Engineer: The target is a DNA methyltransferase, possibly just one domain of it: MALDYDRPTSDYYPTPQKAINSLFSVIDFKNLKEEGWVFAEPCRGEAEAIYRHFPEGSEYCELEEGKDYFSHEWENRPDIIITNPPFKLAMEFLEKSLKEADVCIYLLRLGFLESKKRREFHQKNPPTNLIVLSERPSFVAGGTDKTAYAWYVYDPKNRLGLSQPFYFV

The starting design is a 67-residue minibinder: NAERNREAVADAIDLMYLKADPDGDKELLRQLIARLKRKAEEYGPRGQIFRDQAAAAQRVLDELEAQ

The predicted pose of the binder on its target:
Amino acid sequence: MALDYDRPTSDYYPTPQKAINSLFSVIDFKNLKEEGWVFAEPCRGEAEAIYRHFPEGSEYCELEEGKDYFSHEWENRPDIIITNPPFKLAMEFLEKSLKEADVCIYLLRLGFLESKKRREFHQKNPPTNLIVLSERPSFVAGGTDKTAYAWYVYDPKNRLGLSQPFYFV
Amino acid sequence: NAERNREAVADAIDLMYLKADPDGDKELLRQLIARLKRKAEEYGPRGQIFRDQAAAAQRVLDELEAQ
Repeated sequence: MALDYDRPTSDYYPTPQKAINSLFSVIDFKNLKEEGWVFAEPCRGEAEAIYRHFPEGSEYCELEEGKDYFSHEWENRPDIIITNPPFKLAMEFLEKSLKEADVCIYLLRLGFLESKKRREFHQKNPPTNLIVLSERPSFVAGGTDKTAYAWYVYDPKNRLGLSQPFYFV
Repeated sequence: NAERNREAVADAIDLMYLKADPDGDKELLRQLIARLKRKAEEYGPRGQIFRDQAAAAQRVLDELEAQ
């Protein structure tokens, strides 16, 4: 019998740099750093694919280092959390992050929205923007690809100032 | 703009769910289409995204009715 969070560290898949560059094409990351935003990453990963772009000394969790996000309290409240969570725990990660940070940006498949449970969650906590990384998703004309990914942006205070609900990169 | 954007994303999520529902809920689709058309009118020139969403939702409904 295995617990949900008792995962092997080898299950991590590094976020491709192309996906990260797509996020940077929409979010002025350099400006956020210059303004002194506090960054945190709940599941850093061994490759540090996202984390390596954060300011030096940014807080993170990583289960292989004994830092379990679900029992962790940030020393400084984050302005922004950016991460690519394990799919099976993505809702639990996101639920915690939404209580902790003003802005949460999560890399998730578009198929994440097709579950009744995840849909009900997003009806209560809608993203403010989607940055779509592949061909057109099913909610616009054109086509659909369940393997498509998006950065789900939760910015209810509009700290990022993004003008469009959807970006196609 | 933030409220319009949040509404547009929320409505897109509803449509994705209704499109993926194997049992197809035509009445919920009709309710979504009506809501999208009302938002399009309320936002005037800024409401084009809701008109586009209404058209996409109508196509999903048409497919279900053709089954």

Where does it sit?

Analyst: Its first helix lies across a hydrophobic patch that includes the target's L113, P127, F139, P165 and F166, bordered by polar E114, K116, R119 and Q123. Residues numbered above 100 always belong to the target, and the others we discuss to the binder. All structures and binding effects here are computed, not measured in a laboratory.

Engineer: What do A8V and D14G, both in helix 1, do?

Analyst: They are predicted to be damaging. A8 rests against P165 and F166, while D14 forms a salt bridge with R119 and a hydrogen bond with Q123. The variant has no reliable placement. Valine may crowd the patch, and glycine removes the charge and may loosen the helix.

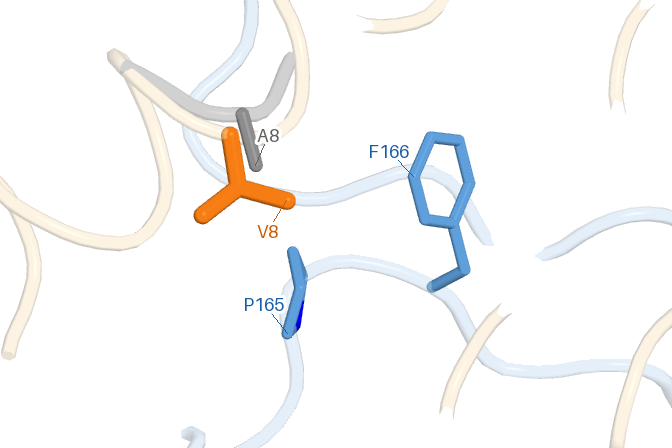
A8V beside target P165 and F166, with the old side chain gray, the new one orange and target residues blue. Only one of the repeated predictions is pictured each time, with dashes for its possible hydrogen bonds; the text follows the consensus of the predictions, so the two can differ.

Engineer: And R6E with D14Y, in the same helix?

Analyst: The prediction is damaging here too. R6 originally leans on T128, but this variant's position is uncertain. Tyrosine cannot replace the charge pairing with R119, though the charge reversal at 6 could also be responsible.

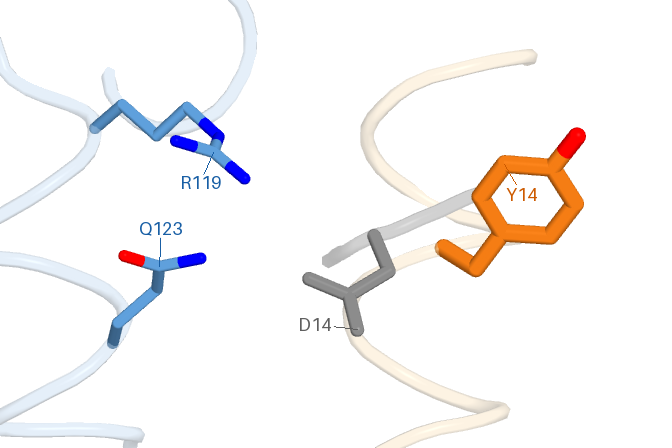
D14Y with target R119 and Q123.

Engineer: How about N5W and R6L?

Analyst: That pair is expected to be damaging. N5 hydrogen-bonds to the backbone of L162 and S163, a job suited to a small amide and probably hard for tryptophan. Without a dependable model of the complex, I cannot separate that from leucine's effect beside T128.

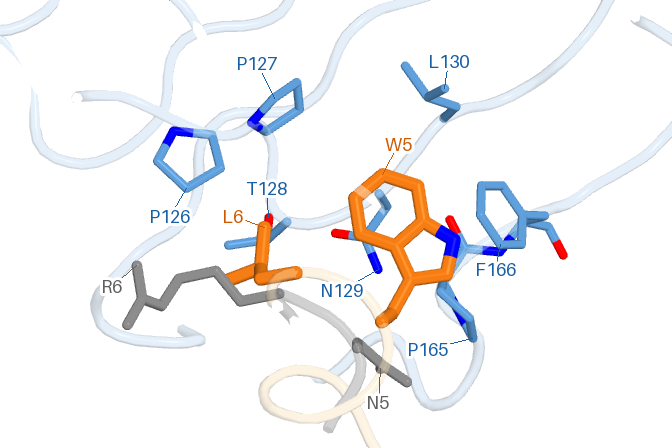
N5W and R6L laid onto the earlier pose, near target P126 to L130, P165 and F166.

Engineer: What about L15G in helix 1 and I49M in helix 3?

Analyst: They are predicted to be damaging. L15 only grazes F139, and I49 sits against F166. No clear binding arrangement emerges afterwards. Glycine may destabilize the helix, or flexible methionine may fit the ring less well.

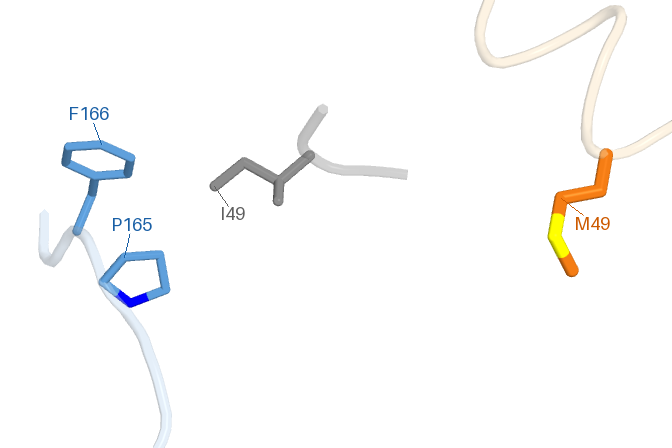
I49M laid onto the earlier pose, with target P165 and F166.

Engineer: Suppose R6Q comes with Q53R in helix 3.

Analyst: The computed effect is damaging, so the starting design stays. Beforehand R6 meets T128 and Q53 just brushes F166. The variant cannot be placed with confidence, which leaves the cause open.

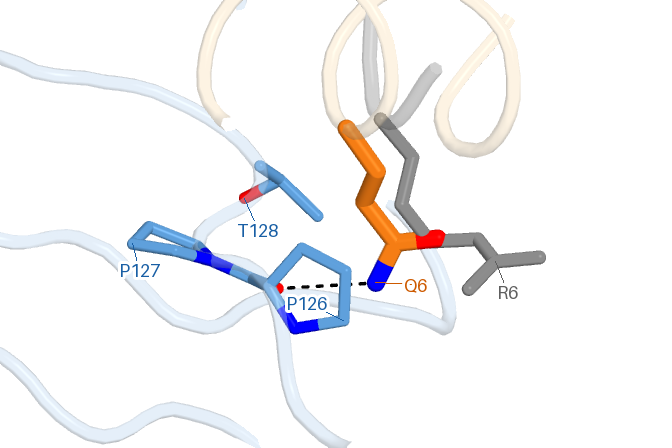
R6Q near target P126, P127 and T128.

Engineer: What happens with A12V and D14E in helix 1?

Analyst: They are predicted to be advantageous and give the best design so far. A12 touches F139 and F166, whereas valine keeps only F166. E14 does not steadily hold aspartate's partners in this model. Elsewhere K19 gains a salt bridge to E114, while R4 and N5 lose hydrogen bonds to the target backbone. Valine's larger hydrophobic surface may help, but neither replacement is isolated.

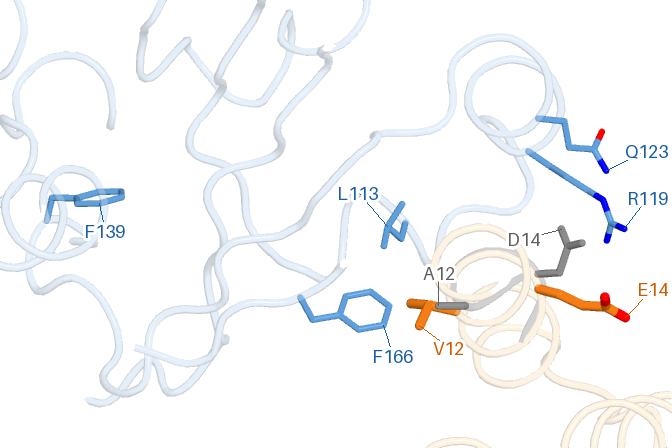
A12V and D14E with target L113, R119, Q123, F139 and F166.

Engineer: From there, V9I and K19Q, also in helix 1?

Analyst: The model finds them advantageous, and both carry forward. V9 contacts P127 and F166; isoleucine also reaches T128, N129, L130 and P165. Glutamine gives up the E114 salt bridge and merely skims A141. Broader packing could explain the gain, but the whole binder also shifts.

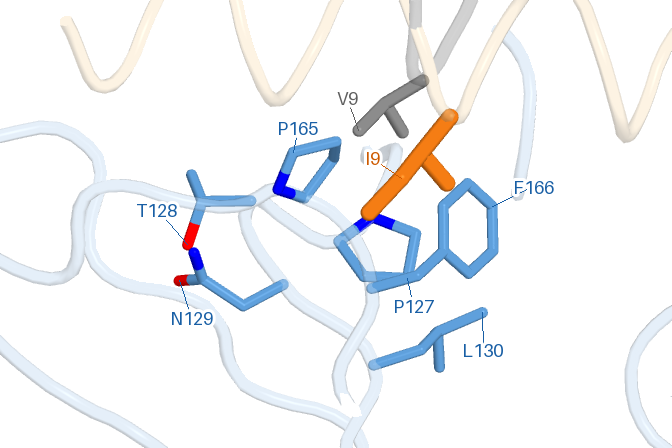
V9I against target P127 to L130, P165 and F166.

Engineer: What if I9V is paired with Q67R at the binder's C-terminus?

Analyst: That is predicted to be severely damaging. Valine keeps P127, L130 and F166 but loses T128, N129 and P165. Neither residue at 67 engages the target. E14's links to R119 and Q123, present by now in the best design so far, disappear, as does Y43's contact with P165.

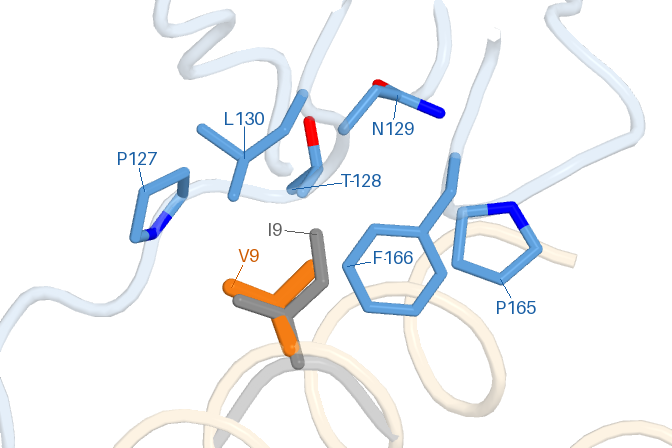
I9V with target P127 to L130, P165 and F166.

Engineer: And Q19K with A20S, at the end of helix 1?

Analyst: They are predicted to be tolerated, with no real gain, so neither is kept. Lysine trades a faint touch on A141 for salt bridges with E114 and D145. Serine hydrogen-bonds to the E114 backbone, where alanine now has no lasting contact. However, the binder shifts and A2, N5 and R6 lose contacts, which may offset those additions.

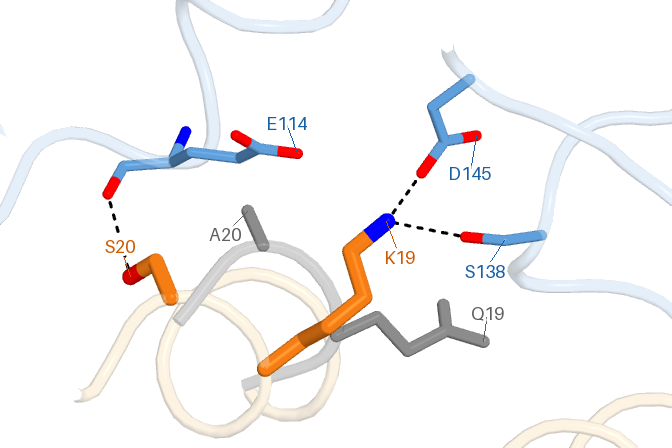
Q19K and A20S near target E114, S138 and D145, with the old binder laid onto the new pose.

Engineer: How do V12Y and Q19F fare?

Analyst: The expected effect is very damaging, with no trustworthy pose. V12 lies against F166, where tyrosine may be too bulky. Phenylalanine at 19, replacing a polar residue near A141, may contribute too.

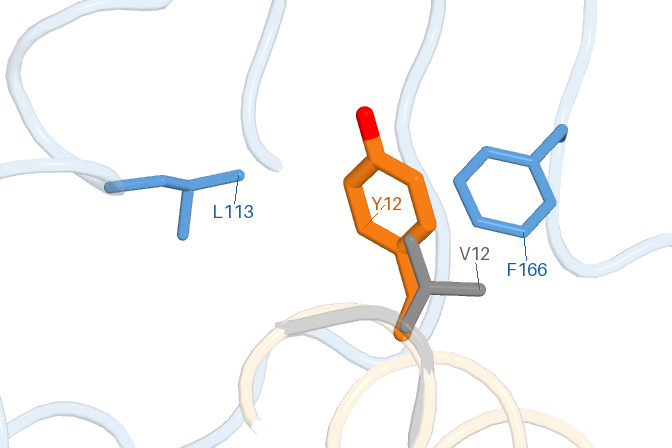
V12Y with target L113 and F166.

Engineer: What about I9V with K39H in helix 2?

Analyst: This variant is predicted to be strongly advantageous and becomes the best design so far. Valine lets go of T128 and N129 but retains P127, L130, P165 and F166. Position 39 has no stable target contact before or after. The contacts do not explain so large a gain. Since I9V also appears in a severely damaging pair, valine alone cannot take the credit.

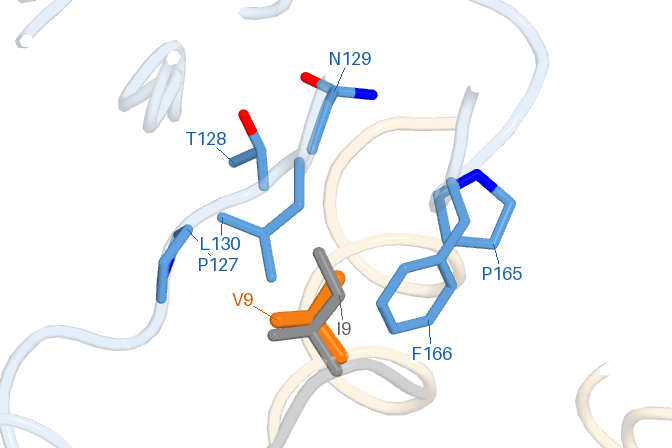
I9V beside target P127 to L130, P165 and F166.

Engineer: On that design, A20S and Q67R?

Analyst: They come out as tolerated in the prediction, and are not adopted. Neither position holds the target, before or after. Y17 loses its hydrogen bond to the R119 backbone without evident cost.

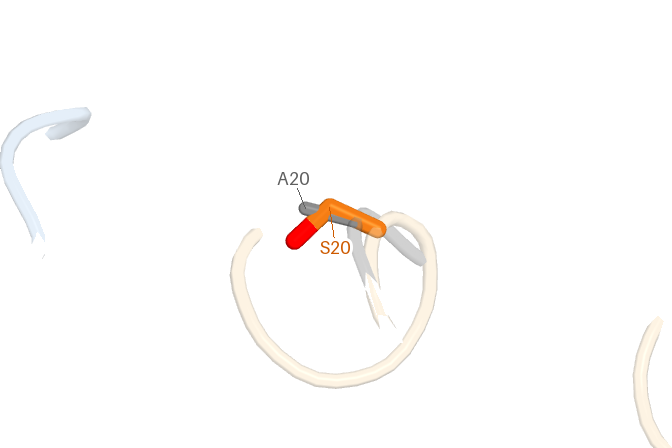
A20S, with no target residue close enough to draw.

Engineer: What do R6E and Q19R do together?

Analyst: They are predicted to be damaging. Glutamate keeps arginine's contacts with P126 and T128. R19 hydrogen-bonds to the backbone of G142 and G143, where glutamine only brushes V140 and A141. A10 loses P126 and A2 gains P156, so the contacts offer no clear cause. Every variant replacing R6 has fared worse, though always with another replacement alongside.

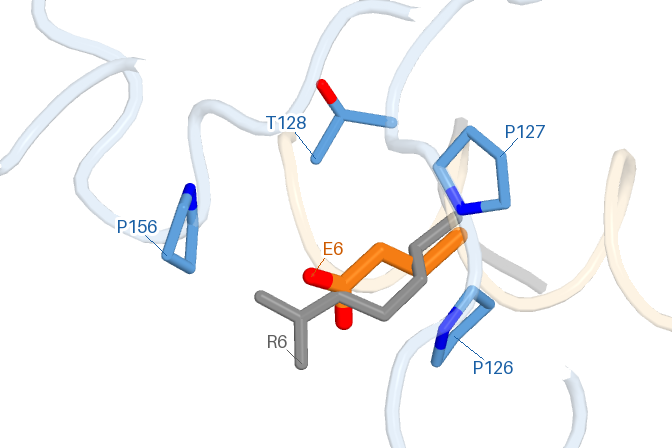
R6E with target P126, P127, T128 and P156.

Engineer: And A20S alone?

Analyst: It is predicted to be neutral, and alanine stays. Neither side chain makes a persistent target contact, so the hydroxyl presumably has little to offer.

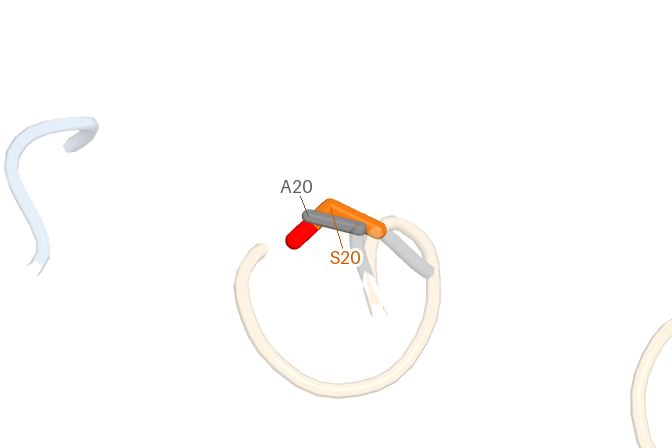
A20S, with no target residue within drawing range.

Engineer: What does Q53S do in helix 3?

Analyst: This replacement is predicted to be advantageous and is kept. Both side chains scarcely reach V140, so the benefit looks indirect. Y17 gains contact with H122, Q19 hydrogen-bonds to the V140 backbone, and D21 forms a salt bridge with K116. A smaller residue may let the binder settle more favorably.

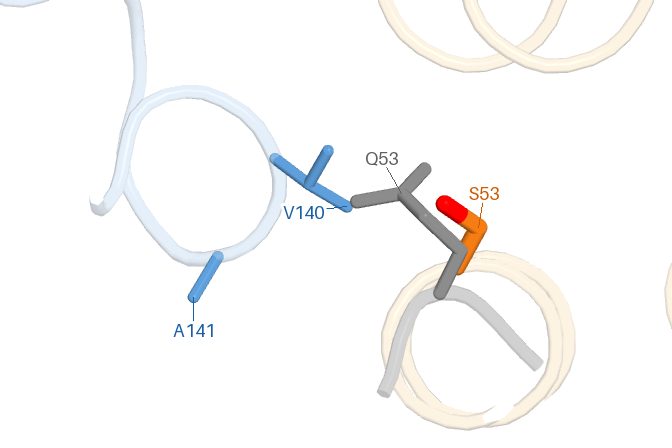
Q53S near target V140 and A141.

Engineer: How about I13V and Y17L in helix 1?

Analyst: They are predicted to be highly damaging. I13 contacts L113, H122 and P127, whereas valine reaches only L113. Y17 lies against H122 and hydrogen-bonds to the backbone of L113, E114, S115 and R119. Leucine's side chain cannot make such bonds and touches only E114 and R119. Both losses plausibly matter.

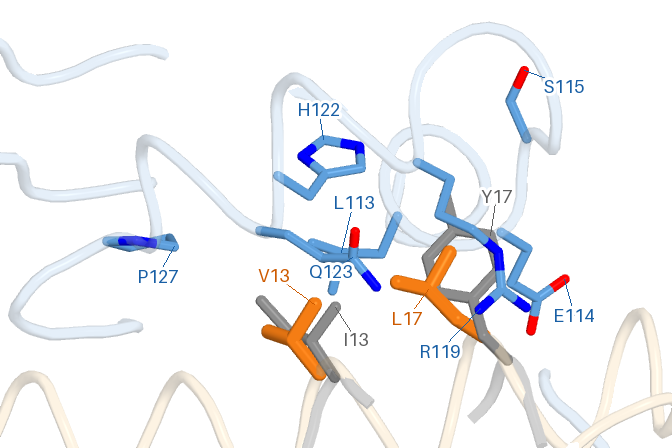
I13V and Y17L with target L113 to S115, R119, H122, Q123 and P127.

Engineer: Which design is best overall?

Analyst: The one carrying A12V, D14E, K19Q, K39H and Q53S, with position 9 back at valine. It is predicted to be far better than the start, with a confidently modelled interface: NAERNREAVADVIELMYLQADPDGDKELLRQLIARLKRHAEEYGPRGQIFRDSAAAAQRVLDELEAQ

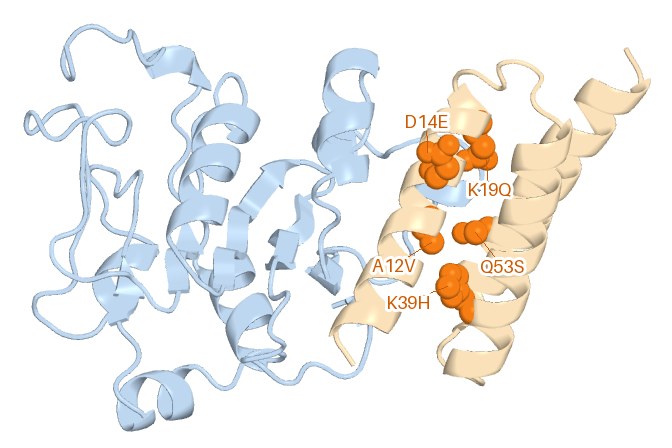
The final complex, with the target pale blue, the binder pale orange and side chains that differ from the start as orange spheres.

Engineer: So what does this target want from a binder?

Analyst: The predictions favor a helix with a hydrophobic face of modest-sized side chains: A8, V9 and V12 over P165 and F166, I13 among L113, H122 and P127, and M16 against L113 and F139. Y43, I49 and F50 extend that cover from the other helices. Position 17 suits tyrosine, which combines ring packing with hydrogen bonding.

Around the rim, they favor amides at 5 and 19 for the target's backbone, acids at 14 and 21 facing R119 and K116, and a small serine at 53. Histidine at 39 accompanies a large gain, with no clear role.

They argue against glycine within helix 1, bulky aromatics at 5, 12, 14 or 19, replacing R6, and shrinking 13 and 17, although each warning rests on paired replacements. Extra salt bridges or hydrogen bonds do not by themselves ensure better predicted binding.